# Side-chain substitutions in a minibinder against an ArsR family regulator

The target was an ArsR family transcriptional regulator from Microbacterium.

Target sequence: MSERNGLAIADVQRALGLSSVRVGIIRAAARGPVTAQDLMTELKVSRATLAPHTEALIAAGILVQQKDPTRAGARAGFNRLVWSVNPSVLADHLTVLSQSFSDGE

Starting binder: MKNLFKEFFSKKERRKILKGFQEVMFNLIKSLAKEKGIPEEELEKFLKEVDELLKQGASDATILLFAIRFFKKIAAQ

Predicted starting complex, target first:
Amino acid sequence: MSERNGLAIADVQRALGLSSVRVGIIRAAARGPVTAQDLMTELKVSRATLAPHTEALIAAGILVQQKDPTRAGARAGFNRLVWSVNPSVLADHLTVLSQSFSDGE
Amino acid sequence: MKNLFKEFFSKKERRKILKGFQEVMFNLIKSLAKEKGIPEEELEKFLKEVDELLKQGASDATILLFAIRFFKKIAAQ
């Protein structure tokens, strides 16, 4: 068990997933705030493919969902959601991940 | 302690994923350094140290952990 952040490797594996899509979401959101459409376009996936990954990342606290205060013309965008990475939470997860490769040697 | 990450991904895939997370941490470091006004000299020193680790053959996980430690260091400033 990790003394510093309270995360077990099992929790980190669950949050970071075993999926290139989920890793891709983290990489995109780390560069700046993104919408679902941004992610679908960049990662070339459907909304249905994204949904379980974004939900898992939000549940872990790695992804933060906010309402976009600027509405641009589109009727479906009344409460357009934007996702960003919580840098501290992600760093804690990646610490545990990195240590698991070192400690397992 | 069983690491499922090691079990489900090949060595090549794990390397790709770890390098991707290194890139994520470099991006987060850049953003935080700008936000906090961290001197460019300190960031340059960090980047030189990463380059030194690469030349020494440090593992991808070691480089990732080094980047995380630097991120936490500047976050505490």

All structures and outcomes here were computed, with each verdict resting on the score of a predicted interface rather than on an experiment.

## F21→Y

F21, in the binder's second helix, lay against a nonpolar target patch formed by L16, V23, I26, L94 and L97. The tyrosine mutant ranked better than the starting design and became the template.

Y21 kept all the same partners. Elsewhere, binder E23 gained contact with target R27, while binder V24 and L28 lost target A30 and P87, respectively. The retained ring probably preserved the hydrophobic fit, but no hydrogen bond appeared to explain the gain.

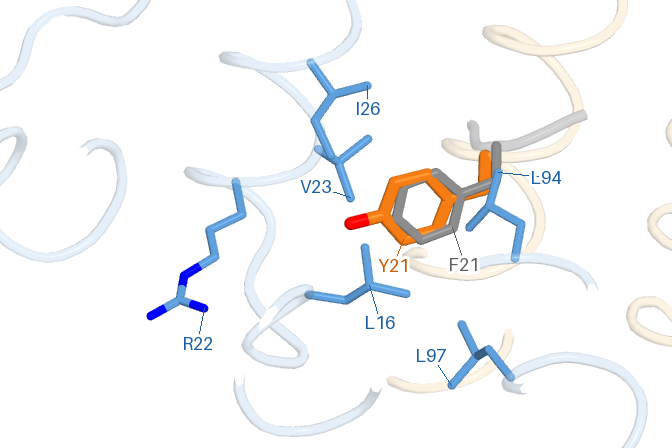
F21→Y, with the old side chain in gray, the new one in orange, and target L16, R22, V23, I26, L94 and L97 in blue. Each close-up shows one of several predicted models, with close polar atoms joined by dashes; some don't hold up in repeat predictions, and the text doesn't count them.

## L18→K

Binder L18, also in helix 2, rested on the ring of target F101. Lysine here was computed to be highly unfavorable, and the leucine was kept.

K18 still reached F101, but binder R14 no longer did. The likely cost was bringing a charged group, which prefers water, into a hydrophobic contact.

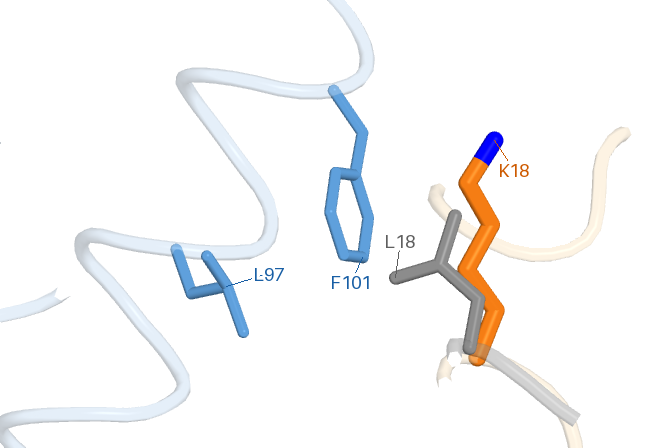
Binder L18→K beside target L97 and F101.

## F71→W

In the template, F71 of binder helix 4 touched only target P87. Tryptophan was superior by the score, so the template now carried both F21→Y and F71→W.

W71 covered target P87, S88 and A91. Binder L28 regained P87, although binder E23 lost some contact with target R27. The broader indole ring probably helped by burying more of this stretch of small residues.

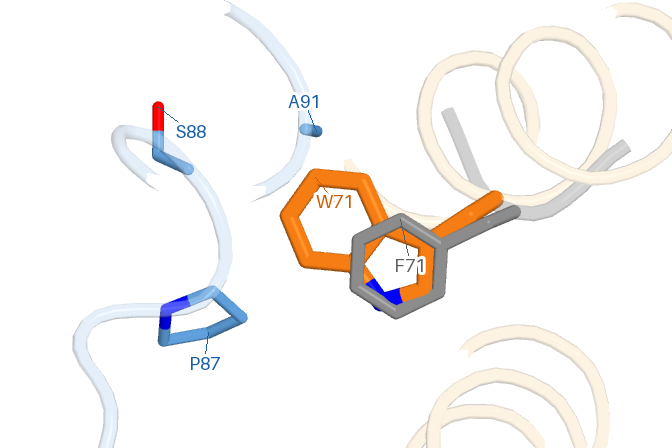
F71→W against target P87, S88 and A91.

## L4→Y

L4, at the start of binder helix 1, leaned on target Q13. Tyrosine left the ranking essentially unchanged and was not adopted.

Y4 met the same glutamine and nothing more, so its ring and hydroxyl apparently had little to add.

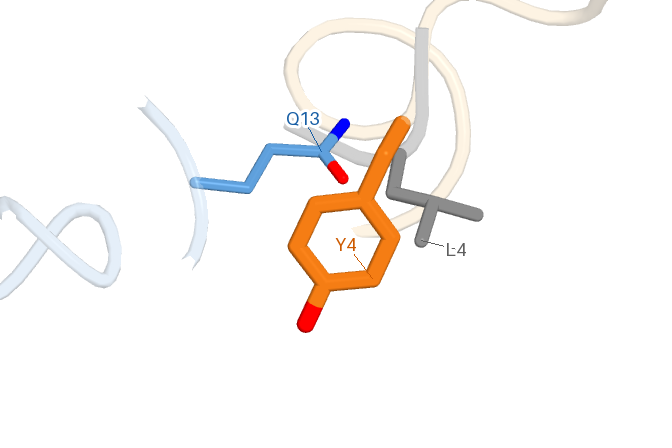
L4→Y next to target Q13.

## I68→T

I68, in binder helix 4, made nonpolar contact with target A91 and L94. By the score, the threonine mutant was about equal to the template, which stayed in place.

T68 kept L94, gave up A91 and hydrogen-bonded to target T95. Binder L64 also gained L94, and binder K72 settled against target A91 and D92. These additions may have offset the lost hydrophobic surface.

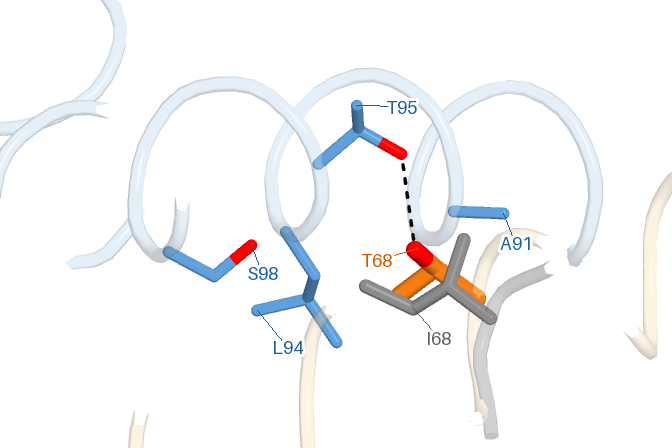
I68→T among target A91, L94, T95 and S98.

## N3→K

N3, in the binder's N-terminal loop, hydrogen-bonded to both the side chain and backbone of target S100. The lysine mutant ranked about level with the template and was set aside.

K3 found no lasting partner, and binder L28 lost target A30. The asparagine's bonds seemed to be worth little, perhaps because water could replace them.

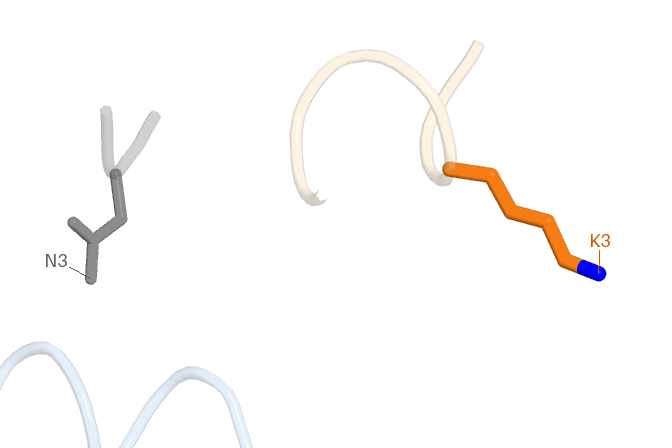
N3→K, with the old binder laid onto the new pose and no target residue near enough to draw.

## L18→F

In the current template, binder L18 touched both L97 and F101 of the target. Phenylalanine was computed to be neutral, and leucine remained.

F18 held both partners, although binder N3 lost its bond to the target's S100 backbone and binder K6 lost contact with F101. Set beside the lysine mutant, this suggested that hydrophobic character mattered more here than exact shape.

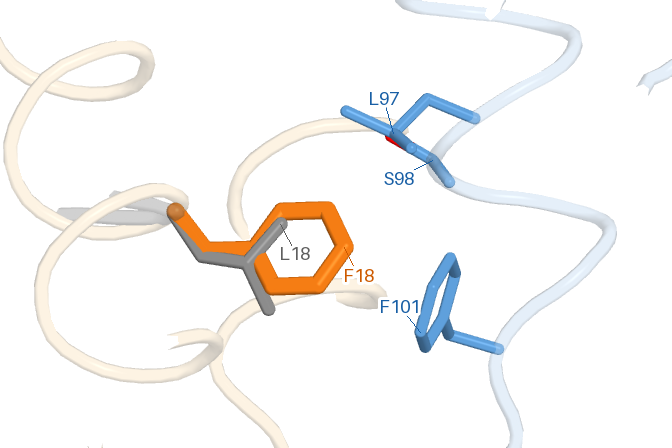
Binder L18→F beside target L97, S98 and F101.

## L4→S

Serine replaced the binder leucine that lay against target Q13. The score hardly moved, and the template was retained.

The short, polar S4 had no persistent contact with the target, and binder N3 lost its bond to the backbone of target S100. As with tyrosine, the result implied that this side chain contributed little.

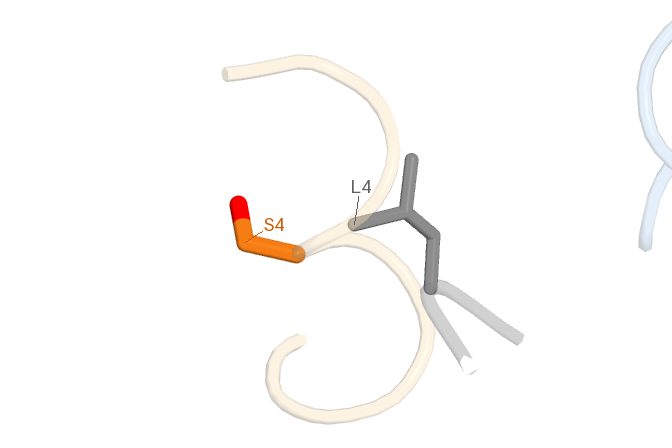
L4→S, with the old binder superimposed on the new pose and no target residue close enough to show.

## L65→T

L65, in binder helix 4, spanned target T95 and S98. The threonine mutant was inferior by the score and was dropped.

T65 hydrogen-bonded to S98, as did the backbone of binder A61. However, T65 did not reach T95, and binder I68 lost target A91. The new polar bonds apparently could not make up for the looser packing of a shorter side chain.

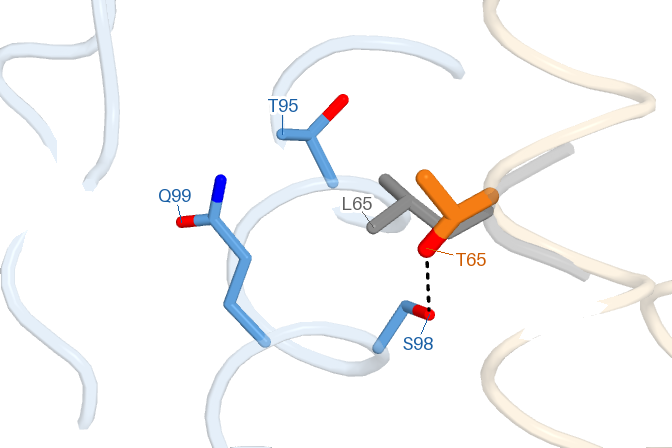
L65→T near target T95, S98 and Q99.

## F9→M

F9, in the loop after the binder's first helix, rested on the target's L18. Methionine ranked neither better nor worse to any clear degree and was not carried forward.

M9 kept that contact. The backbone of binder L4 gained a hydrogen bond to target Q13, and binder Y21 gained contact with target L16. A flexible nonpolar chain seemed to serve as well as a ring.

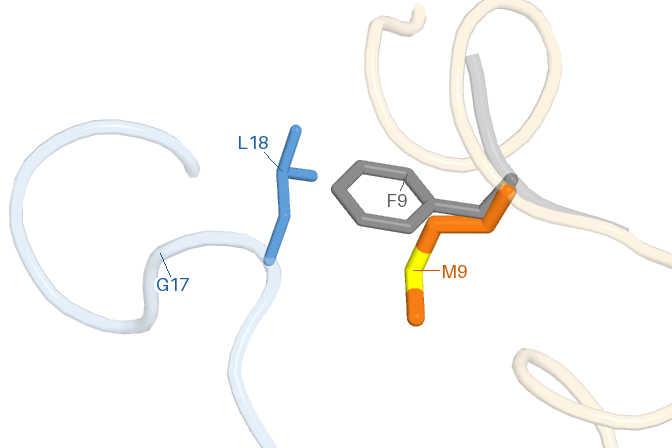
F9→M beside the target's G17 and L18.

## N3→S

Binder N3, with its hydrogen bonds to target S100, was shortened to serine. The computed effect was negligible, leaving the template as it was.

S3 did not engage the target consistently. Serine and lysine had both given up the S100 bonds without a clear penalty, suggesting that those bonds were dispensable.

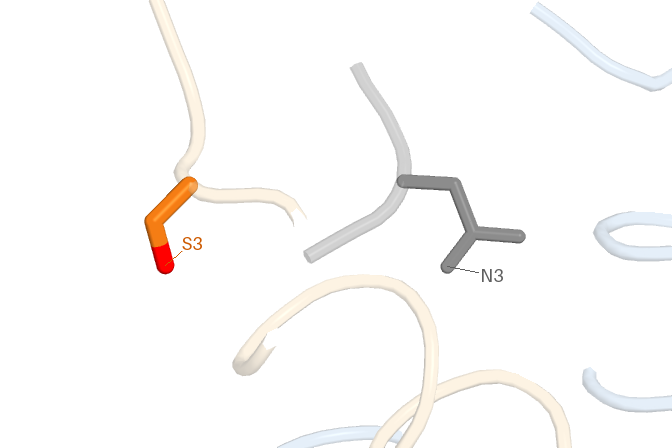
N3→S, with the old binder overlaid on the new pose and no target residue within drawing range.

## L64→Y

L64, in binder helix 4, sat against target S98. The tyrosine mutant ranked far worse than the template and was rejected.

The binder shifted on the target, and Y64 touched L94 instead. Binder F9 gained target Q13 and G17, and binder Y21 hydrogen-bonded to the backbone of target L16. Meanwhile, binder N3 lost its bond to the target's S100 backbone, binder L4 left target Q13, and binder F5 left target L18. The ring was probably too bulky for the original fit, displacing contacts well beyond its own site.

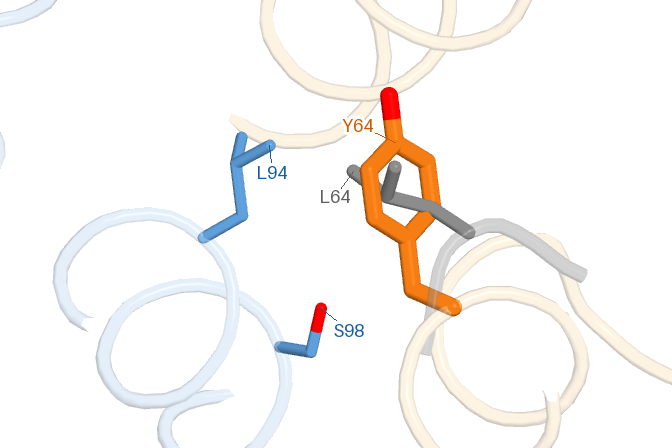
L64→Y with target L94 and S98.

## K6→D

K6, in binder helix 1, lay along target F101 and G104 and hydrogen-bonded to their backbones. Reversing its charge with aspartate made little difference to the score, and lysine was kept.

D6 made no stable contact, and binder F5 lost target L18. The lysine's bonds, near the target's possibly mobile C-terminus, may have contributed little.

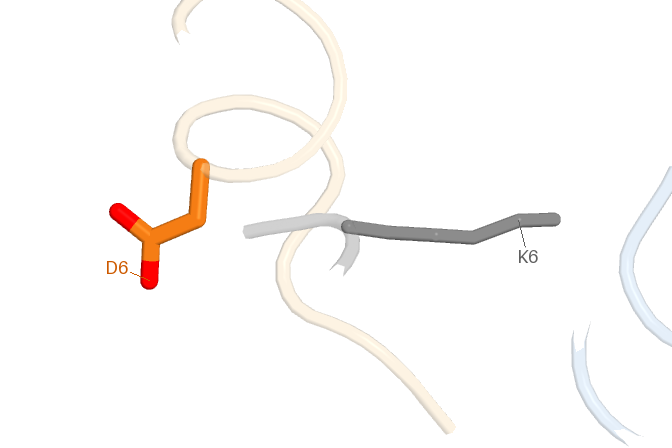
K6→D, with the old binder placed on the new pose and no target residue near enough to appear.

## L65→Y

Tyrosine was introduced where binder L65 bridged target T95 and S98. This mutant ranked on a par with the template and did not replace it.

Y65 lost S98 but kept T95. Leucine and tyrosine both reached T95, whereas threonine did not, so enough length to cover that residue may have been what mattered.

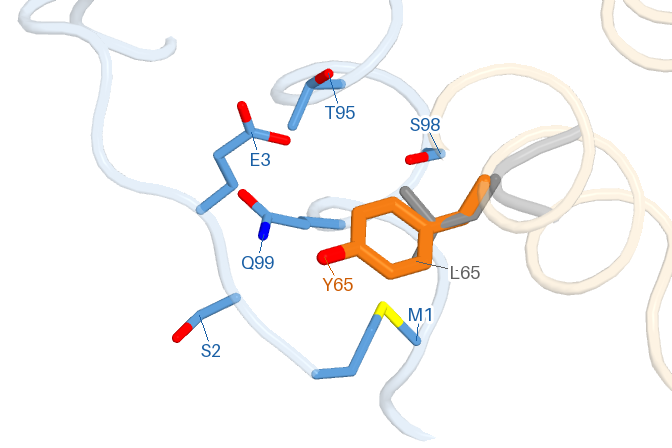
L65→Y with target M1, S2, E3, T95, S98 and Q99.

## Y21→W

Binder Y21 occupied the patch made by target V23, I26, L94 and L97. Tryptophan was computed to be about as favorable, and tyrosine stayed.

W21 added target L16, R22 and L90 but lost L97, while binder V24 lost target I26. The patch accepted each aromatic residue tried, though the contacts did not explain why tyrosine and tryptophan ranked alike when tyrosine had outranked phenylalanine.

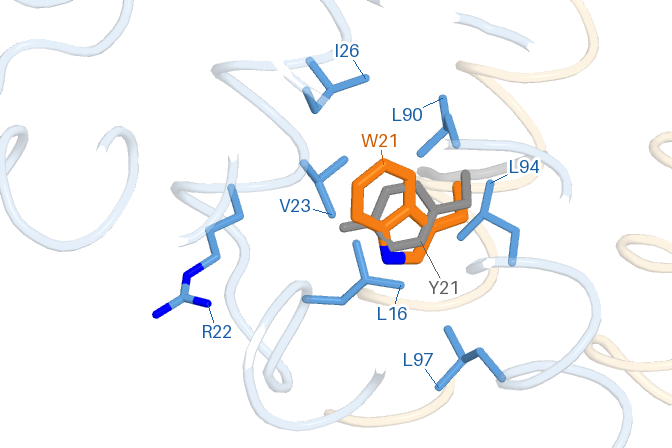
Y21→W amid target L16, R22, V23, I26, L90, L94 and L97.

## K6→I

Isoleucine took the place of the binder lysine that reached target F101 and G104. Neither superior nor inferior by the score, the mutant was not taken further.

I6 formed no enduring contact with the target. With acidic and hydrophobic replacements both tolerated, the position appeared largely indifferent to side-chain chemistry.

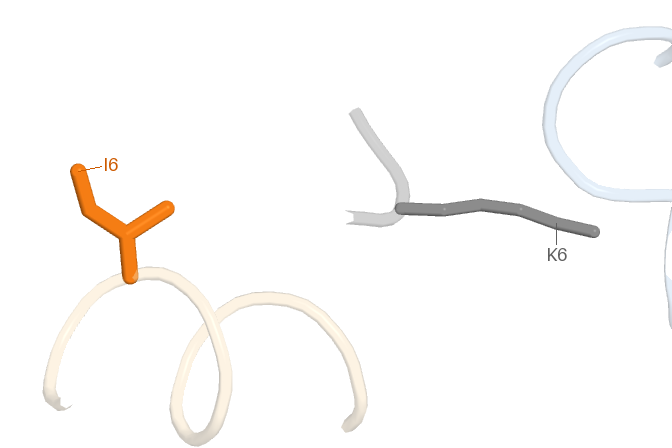
K6→I, with the old binder fitted onto the new pose and no target residue close enough to include.

## L4→F

Binder L4, the neighbor of target Q13, was exchanged for phenylalanine. The ranking stayed much the same, and so the template stood.

F4 touched only Q13. Leucine, tyrosine, serine and phenylalanine all fared alike, as would be expected at the rim of an interface.

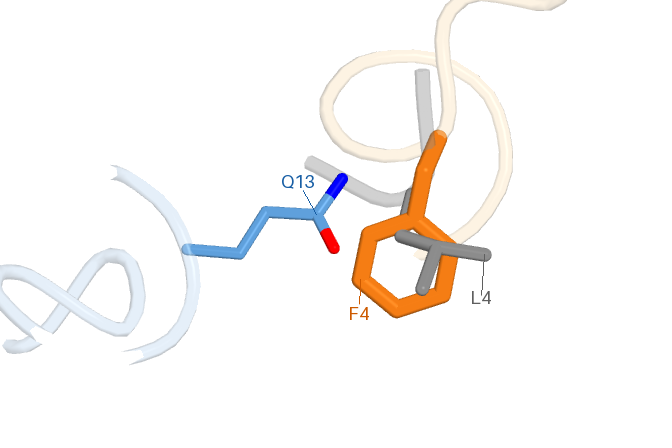
L4→F alongside target Q13.

## The final design

The best design carried F21→Y/F71→W. It ranked far better than the starting binder, and its interface was predicted with confidence.

Final binder: MKNLFKEFFSKKERRKILKGYQEVMFNLIKSLAKEKGIPEEELEKFLKEVDELLKQGASDATILLFAIRFWKKIAAQ

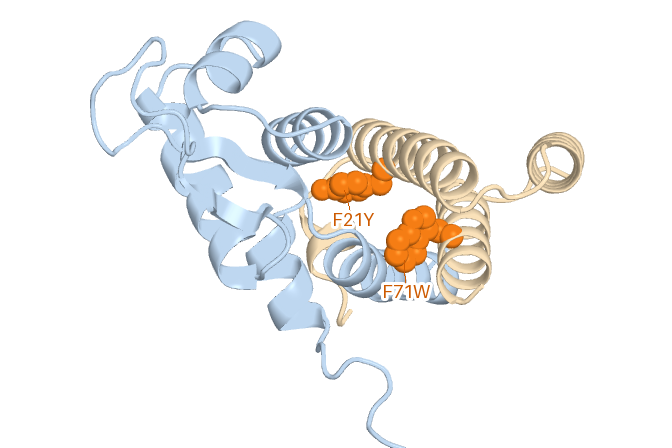
The final complex, with the target in pale blue, the binder in pale orange and the side chains that differ from the start as orange spheres.

## What the target wants from a binder

The predictions favored a largely hydrophobic face built from binder helices 2 and 4. Position 21 suited an aromatic ring against target V23, I26, L94 and L97, with tyrosine ahead of phenylalanine and tryptophan about level with tyrosine. Position 71 favored tryptophan across target P87, S88 and A91. Position 18 called for a nonpolar residue, leucine or phenylalanine, against target L97 and F101. Leucine suited position 64, beside target S98, and either leucine or tyrosine served at 65, over target T95.

Binder F5 made broad nonpolar contact, and binder E23 and K72 formed salt bridges with target R27 and D92, but none was mutated, so their importance remained untested. Positions 3, 4 and 6 tolerated varied chemistry, while 9 accepted methionine and 68 threonine.

The changes to avoid, by these predictions, were a charged lysine at 18, a bulky tyrosine at 64 and a short, polar threonine at 65. Added hydrogen bonds did not by themselves improve the ranking, and both gains came from modestly enlarging an aromatic residue already at the interface.